# Tuning an antibody Fv against a DinB family protein

A lysine on one helix of the target, a DinB family protein from Chitinophaga, sits where the two chains of this antibody Fv meet. Acidic residues lie to one side of it, under the light chain, while threonines and a loop lie to the other, under the heavy chain.

Target sequence: MLNKILPALFDIAIDALKEEIKLYETEAAIWKVAPGIANSGGNLCLHLCGNIRHFVGAVLGDTGYQRDRPYEFAAKDLPRSVLLEAIEDTRKTIATVIPTLSDELLVADFKDNPMNQPMTYGTFVTHLYGHFRYHTGQINYHRRLIK

Starting design: VH: DVQLQESGPSLVKPSQTLSLTCSVTGDSGRNKAWSWIRKFPGNRLEYMGFVARFNRTNYNPSLKSRISITRDTSKNQYYLDLNSVTTEDTATYYCANYNFDYWGQGTLVTVSA VL: DIVLTQSPATLSVTPGNSVSLSCRASQSVKSLLHWYQQKSHESPRLLIKYASVLMSGIPSRFSGSGSGTDFTLSINSVETEDFGMYFCQQLYTADRTFGGGTKLEIK

The predicted pose of the binder on its target:
């Protein structure tokens, strides 16, 4: 069940993130920070793509993706096209891997989860969806408030 | 540099199981999802499926009842079994990585009585 | 199943001229479309991923465009090594369908 529901929801979430990145008035605005804003929209986008490609891709799907989390937050002034490519690669990762997660796996305990709490694989991937929408909301406000 | 090589019989009789091996070198021991693709006479390509960690698979629905893709991580080898073959399964069989940027050279399998 | 229709089936061109190859999907595949070249006796070679991203080592005369259902591969100033088969592939659904191919040949 969840292995069909989450791909559909993620596809909508990916479309939303892609639209937010396209709607920035300038490429420079994607990378700006301001008082009270710790992370640019560009860094949040890289973080979301890296997060999904790592946990859904590398950890659950053996895709071979090698995450550079420090780079997700250190990168500056990349072309918008680089972000759009990362978003599409993230869509492919979700579409490829999440449907393969059996109902049996989804209810199984994820012992080495990054949250250091008892949780199932199903809870973990649902958390990843919530995390994705949370930061996309931050990107929406960043875009609307930063010039 | 990743290299892929397909191996197996070049001739299989109808109703038998076609069994092929993809051997991967240069992958530094990291497990990756690997795919099988075939090319029919007349230049039509067909994605067959892939195998990932825990033997999880993603198969082309058109092959679902006949296909099995498995792996042996100790040998860095990936296997294709296609059951109940007919002459229409005559094709060149390729293995490729998850991103489709590395392909083997292909192996022609003829299904004939 | 998503059907990819490539046109034309055969495209004859004099080297130096530019061409465009079409791939049309029966329903949206977003931008999850790859383009491959396959020359005689060779394995497919990934040219363009995600509709428009040129792979490293592919000459800049190749480019891709489109999203949703309509996609185009363009080759500016075709060179003799470009002749062969060209395939599109969608990666949006599990069947990962290929198009029927376009043969690019010398006029």
């Amino acid at each position: 069940m969840l292995n069909k529901i989450l791909p559909a929801l993620f596809d909508i979430a990916i479309d939303a993130l892609k639209e937010e990145i396209k709607l920035y008035e300038t490429e420079a605005a994607i990378w700006k920070v301001a008082p009270g804003i710790a992370n640019s929209g560009g860094n949040l986008c890289l973080h979301l793509c890296g997060n999904i490609r790592h946990f859904v891709g590398a950890v659950l799907g053996d895709t071979g993706y090698q995450r550079d989390r420090p780079y997700e937050f250190a990168a500056k002034d990349l072309p918008r096209s680089v972000l759009l490519e990362a978003i599409e690669d993230t869509r492919k990762t979700i579409a490829t891997v999440i449907p393969t997660l059996s109902d049996e796996l989804l209810v199984a305990d994820f012992k080495d989860n990054p949250m250091n709490q008892p949780m199932t694989y199903g809870t973990f991937v649902t958390h990843l969806y919530g995390h994705f929408r949370y930061h996309t909301g931050q990107i929406n406000y960043h875009r609307r408030l930063i010039k | 540099d990743v290299q892929l090589q397909e191996s197996g019989p070049s001739l299989v009789k109808p109703s038998q199981t076609l069994s092929l091996t993809c051997s991967v070198t240069g992958d530094s021991g990291r497990n990756k999802a690997w795919s099988w693709i075939r090319k029919f006479p007349g230049n039509r390509l067909e994605y067959m499926g892939f195998v990932a960690r825990f033997n999880r698979t993603n198969y082309n629905p058109s092959l679902k009842s006949r296909i099995s893709i498995t792996r042996d991580t100790s040998k860095n080898q990936y296997y294709l079994d296609l059951n109940s073959v007919t002459t229409e399964d005559t094709a060149t069989y390729y293995c490729a990585n998850y991103n489709f940027d590395y392909w083997g050279q292909g192996t022609l399998v003829t299904v004939s009585a | 199943d998503i059907v990819l229709t490539q046109s034309p089936a055969t495209l004859s061109v004099t080297p130096g001229n530019s061409v465009s190859l079409s791939c049309r999907a029966s329903q949206s595949v977003k931008s999850l479309l790859h383009w491959y070249q396959q020359k005689s006796h060779e394995s497919p070679r990934l040219l363009i991923k995600y509709a428009s991203v040129l792979m490293s080592g592919i000459p800049s005369r190749f480019s891709g465009s489109g999203s949703g259902t309509d996609f185009t591969l363009s080759i500016n100033s075709v060179e003799t090594e470009d002749f062969g088969m060209y395939f599109c592939q969608q990666l949006y659904t599990a069947d990962r369908t290929f198009g029927g191919g376009t043969k690019l040949e010398i006029k």

Every structure and binding effect here is a prediction model's plausible guess, not a measurement. Numbering runs sequentially along each chain, making that lysine the target's K92. Each trial modifies the best design so far, called the reference, and is compared with it.

## Trial 1

Heavy-chain A52V with light-chain L32Q is computed to be strongly unfavorable. Light-chain L32, in CDR-L1, lies against target E88, R91 and K92, whereas heavy-chain A52 only grazes the target loop. Glutamine may suit the hydrocarbon stems of those charged residues poorly, but the variant has no reliable pose, and either swap could be responsible.

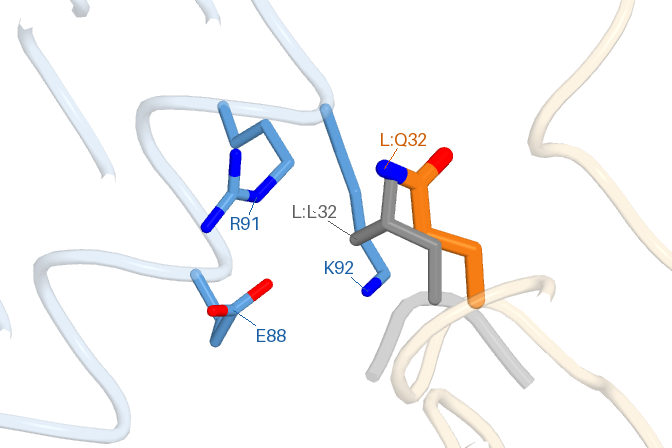
Light-chain L32Q is shown with the old side chain in gray, the new one in orange, and target E88, R91 and K92 in blue. Here and below, any dashes link polar atoms that lie close in one sampled model; a bond that most other predictions lack is treated as absent in the text.

## Trial 2

With heavy-chain N31W and light-chain Y50W, predicted affinity falls sharply. Light-chain Y50, in CDR-L2, hydrogen bonds to target D89 and also touches E88 and K92. Tryptophan is larger and lacks the hydroxyl. The other swap adds bulk near target D62. No dependable complex emerges to show which matters.

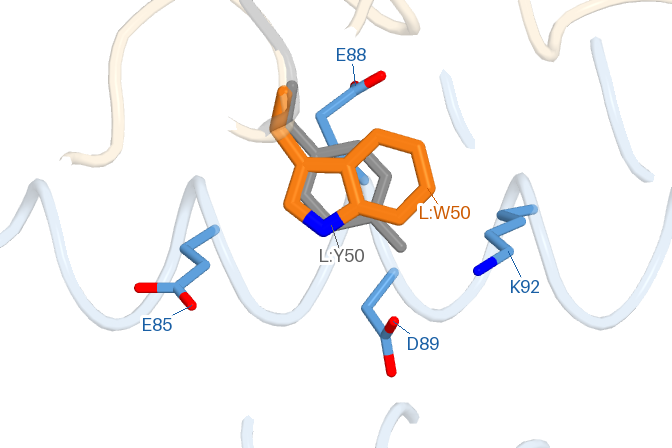
Light-chain Y50W is overlaid on the reference pose beside target E85, E88, D89 and K92.

## Trial 3

Heavy-chain T57V plus light-chain S31A is strongly disfavored by the calculation. Each swap removes a hydroxyl. Light-chain S31 hydrogen bonds to target K18, while heavy-chain T57 scarcely reaches target T100. The serine seems the costlier loss, although the variant cannot be placed confidently.

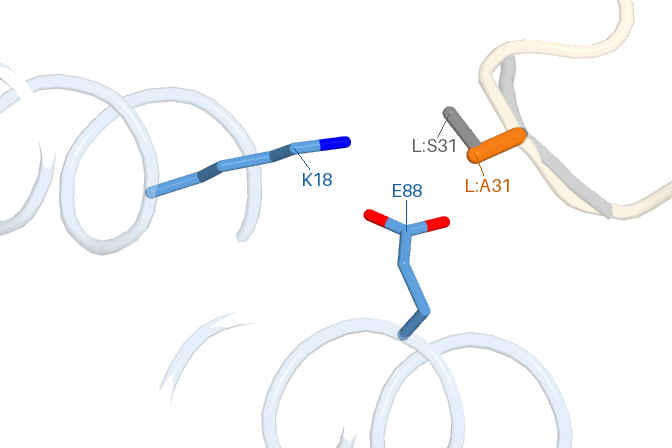
Light-chain S31A is overlaid on the reference pose beside target K18 and E88.

## Trial 4

Pairing heavy-chain R53G with heavy-chain Y98H makes predicted affinity fall steeply. In the reference, the CDR-H2 arginine rests on target D62, and the CDR-H3 tyrosine spans target T63, K92 and T96. A smaller, more polar histidine may fill that central space poorly, but the new pose is too uncertain to tell.

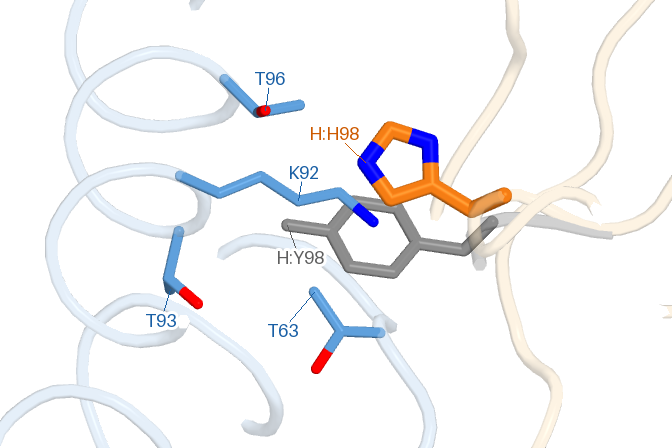
Heavy-chain Y98H is overlaid on the reference pose among target T63, K92, T93 and T96.

## Trial 5

Heavy-chain R53G, now with light-chain R96Q, is computed to be favorable. Glycine keeps the backbone hydrogen bond to target D62, which needs no side chain on the binder. The light-chain glutamine gives up arginine's hydrogen bond to target T96, and heavy-chain Y98 forms one instead. Both swaps enter the reference. Because glycine is tolerated here, heavy-chain Y98H becomes the likelier cause of trial 4's result.

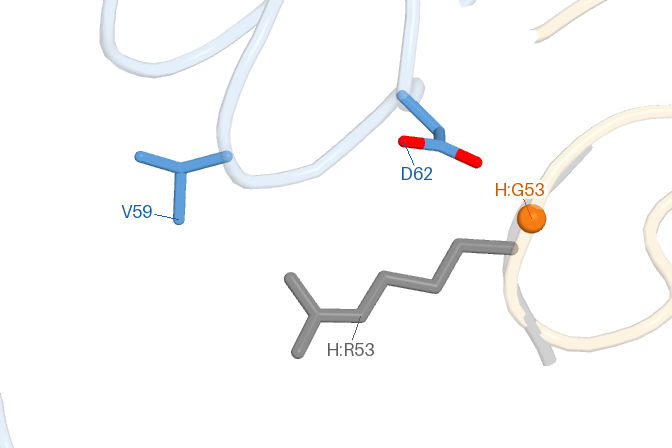
Heavy-chain R53G appears beside target V59 and D62.

## Trial 6

The calculation strongly disfavors light-chain K30Y together with light-chain Y50H. The CDR-L1 lysine forms salt bridges with target D11 and D15, which a neutral tyrosine cannot replace. Histidine may also be too short to keep the hydrogen bond to target D89. Without a trustworthy pose, both explanations remain inferences.

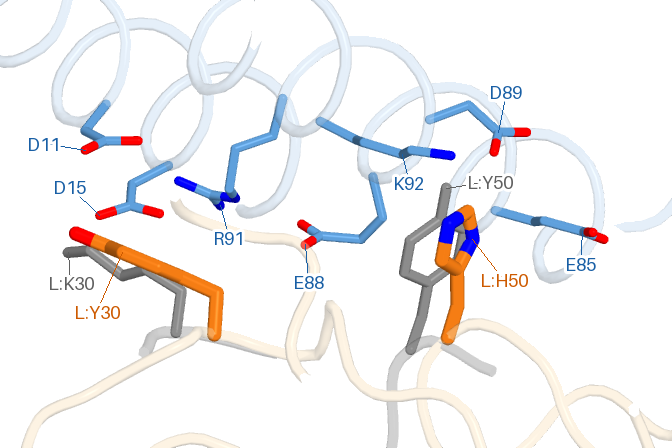
Light-chain Y50H and K30Y appear with target D11, D15, E85, E88, D89, R91 and K92.

## Trial 7

Heavy-chain F50S alone makes predicted affinity fall. This CDR-H2 phenylalanine only brushes target T96 and T100, and serine makes no lasting contact. So light a touch hardly explains the result, and the ring may also support the neighboring antibody loops.

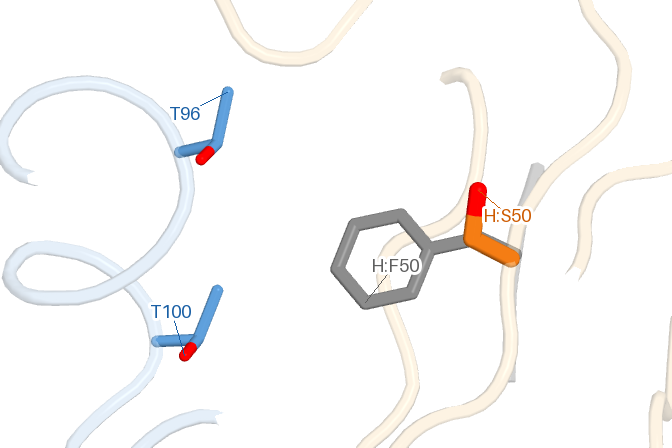
Heavy-chain F50S is drawn with target T96 and T100.

## Trial 8

Heavy-chain W34I is favored by the calculation and joins the reference. Neither side chain at this CDR-H1 position has a steady contact with the target, so the benefit is presumably indirect, perhaps through repacking beneath the loops. Heavy-chain F50 now settles against target T100, and heavy-chain F54 against target L60. Hydrogen bonds from heavy-chain G53 to target D62 and from heavy-chain N99 to target K92 disappear.

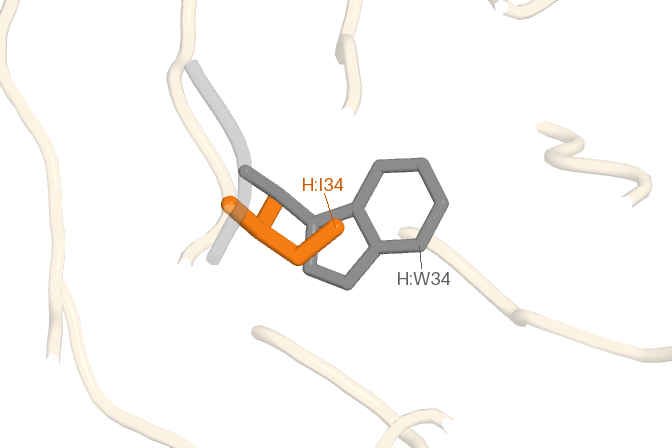
Heavy-chain W34I is shown with no target residue near enough to draw.

## Trial 9

Predicted affinity rises with heavy-chain A33V and light-chain L32M. Valine leans on target T63, which alanine hardly reaches. Methionine covers target E88 as well as R91 and K92, regaining a contact that leucine has lost by this stage. Heavy-chain Y98 also gains a hydrogen bond to the backbone of target T93. Better nonpolar filling is plausible at either position, and both swaps are carried forward.

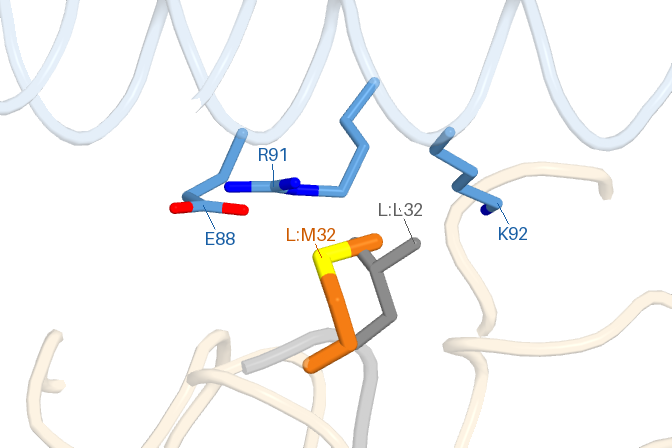
Light-chain L32M appears against target E88, R91 and K92.

## Trial 10

Heavy-chain G53S with light-chain K49R is computed to be unfavorable. The framework arginine retains lysine's salt bridges to target E85 and D89 but loses its close fit against E85. Serine touches target D62 yet forfeits glycine's backbone hydrogen bond with target G61. Either loss could matter, so even small chemical steps can carry a cost.

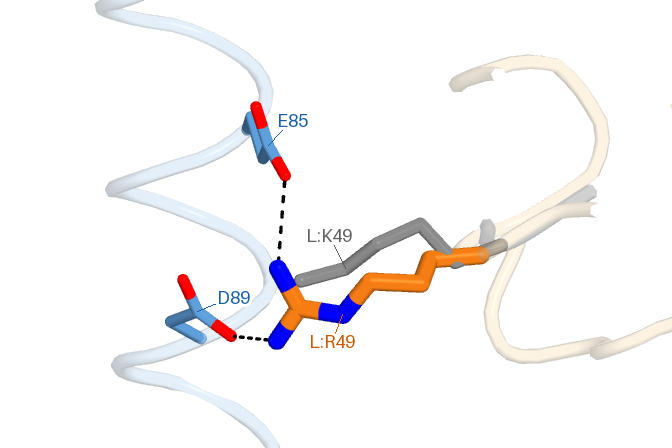
Light-chain K49R is drawn with target E85 and D89.

## Trial 11

When heavy-chain G29Q accompanies light-chain Y50V, predicted affinity falls. The heavy-chain position stays at the fringe of the interface. On the light chain, valine reaches only target E88, losing tyrosine's contact with E85 and its hydrogen bond to D89. That shortened reach is the more apparent explanation.

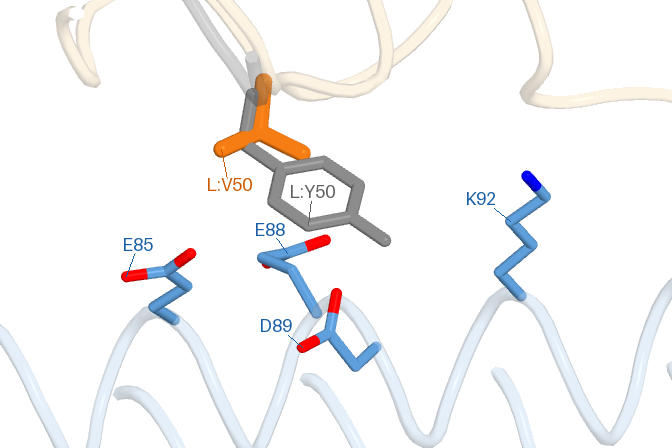
Light-chain Y50V appears with target E85, E88, D89 and K92.

## Trial 12

Heavy-chain Y98F and light-chain V53I leave predicted affinity essentially unchanged, and the reference stands. Phenylalanine loses the hydrogen bonds to target T93 but still lies against K92 and T96 and keeps the backbone bond to K92. Isoleucine meets target E85 much as valine does. The heavy-chain ring seems to matter more than its hydroxyl.

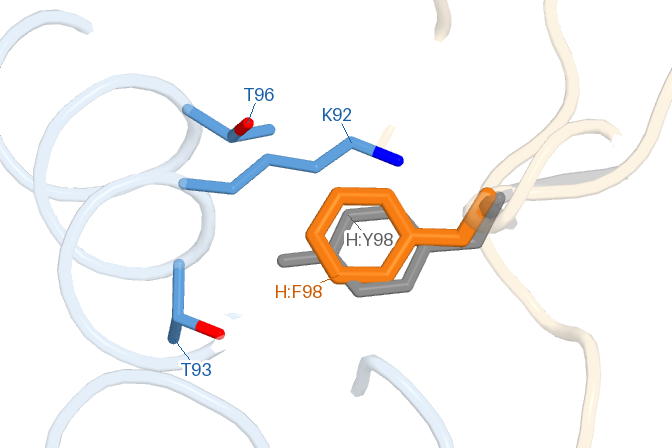
Heavy-chain Y98F is shown beside target K92, T93 and T96.

## Trial 13

Heavy-chain S28T with heavy-chain F54G is computed to be favorable, and both swaps are kept. The first loses a backbone hydrogen bond to target Q66, and the second loses contact with target L60. Elsewhere, heavy-chain Y98 regains target T63 and light-chain L91 regains target K92. These exchanges do not clearly explain the gain, though glycine may let CDR-H2 relax.

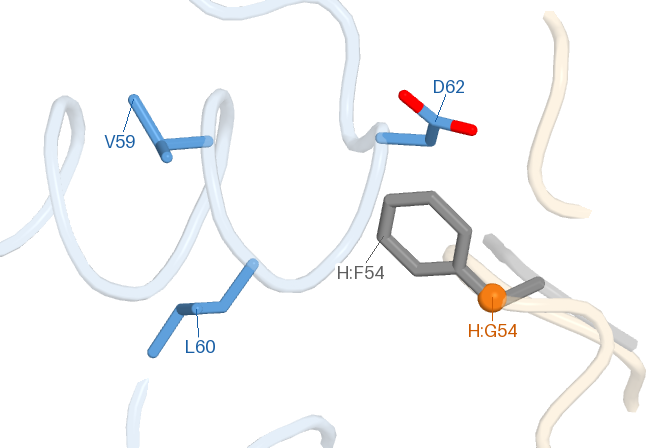
Heavy-chain F54G appears near target V59, L60 and D62.

## Trial 14

Heavy-chain Y98F, this time with heavy-chain F100M, is computed to be about neutral, so neither is adopted. The new phenylalanine preserves packing against target T63, K92 and T96 without the hydrogen bond to T93. Methionine, like its predecessor, only skims target K92. Again the hydroxyl looks dispensable.

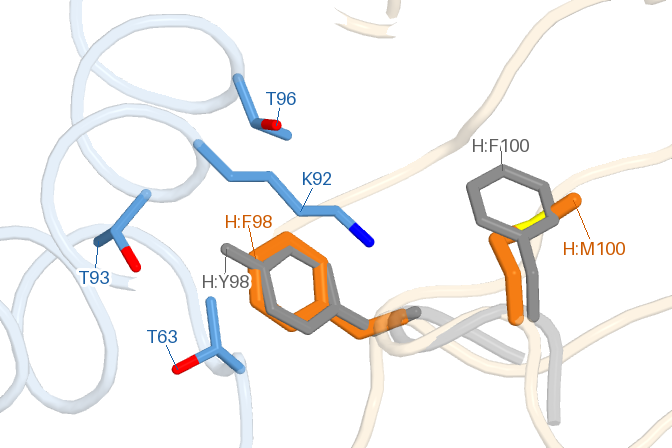
Heavy-chain Y98F and F100M are drawn with target T63, K92, T93 and T96.

## Trial 15

Heavy-chain G53T combined with light-chain M32E is strongly disfavored by the calculation. Glutamate gains a salt bridge with target R91 but sits close to the like charge of target E88, and repulsion may outweigh that gain. Threonine hydrogen bonds to target D62 but, like serine in trial 10, loses the backbone bond with G61. Both swaps may contribute, and neither is kept.

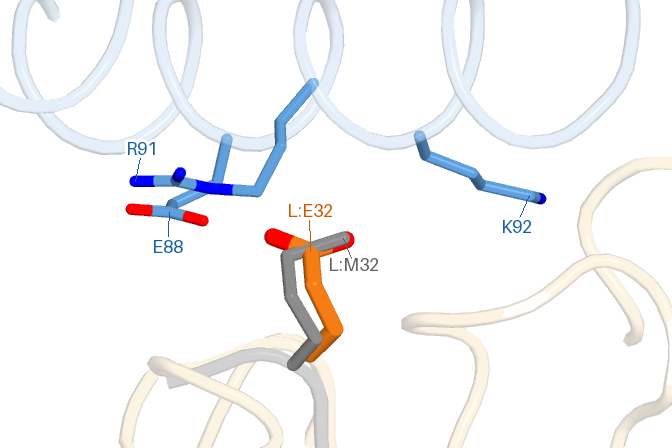
Light-chain M32E is shown with target E88, R91 and K92.

## What the target asks of a binder

The best design is the reference from trial 13, with predicted affinity far above the start and a confidently modelled interface. It carries heavy-chain S28T, A33V, W34I, R53G and F54G, and light-chain L32M and R96Q.

Final design: VH: DVQLQESGPSLVKPSQTLSLTCSVTGDTGRNKVISWIRKFPGNRLEYMGFVAGGNRTNYNPSLKSRISITRDTSKNQYYLDLNSVTTEDTATYYCANYNFDYWGQGTLVTVSA VL: DIVLTQSPATLSVTPGNSVSLSCRASQSVKSMLHWYQQKSHESPRLLIKYASVLMSGIPSRFSGSGSGTDFTLSINSVETEDFGMYFCQQLYTADQTFGGGTKLEIK

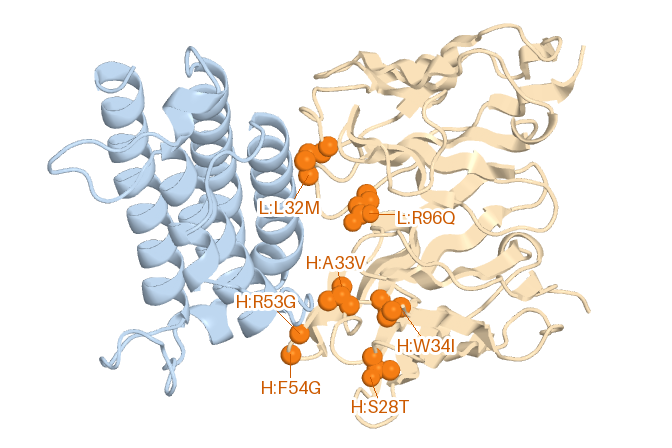
The final complex shows the target in pale blue and the binder in pale orange, with side chains that differ from the start as orange spheres.

At the center, the predictions favor a tyrosine or phenylalanine ring at heavy-chain 98, across target T63, K92 and T96. Beside it, they favor a flexible nonpolar residue such as methionine at light-chain 32, over target E88, R91 and K92.

Around the target's charged residues, the favored design keeps light-chain K30 against target D11 and D15, and light-chain K49 against target E85. Light-chain S31, Y50 and Y92 supply hydrogen bonds to target K18, D89 and D11, respectively.

On the other flank, the predictions favor a ring at heavy-chain 50 over target T96 and T100, glycine at heavy-chain 53 against the target loop, and isoleucine over tryptophan at heavy-chain 34, behind the interface. Heavy-chain R56 bonds to the backbone of target L60 and heavy-chain R71 pairs with target D62, though neither is tested.

The predictions argue against glutamine or glutamate at light-chain 32, replacing light-chain Y50, histidine at heavy-chain 98, and serine or threonine at heavy-chain 53. Those cautions come from paired swaps, so they are less certain than the case against trimming heavy-chain F50 to serine.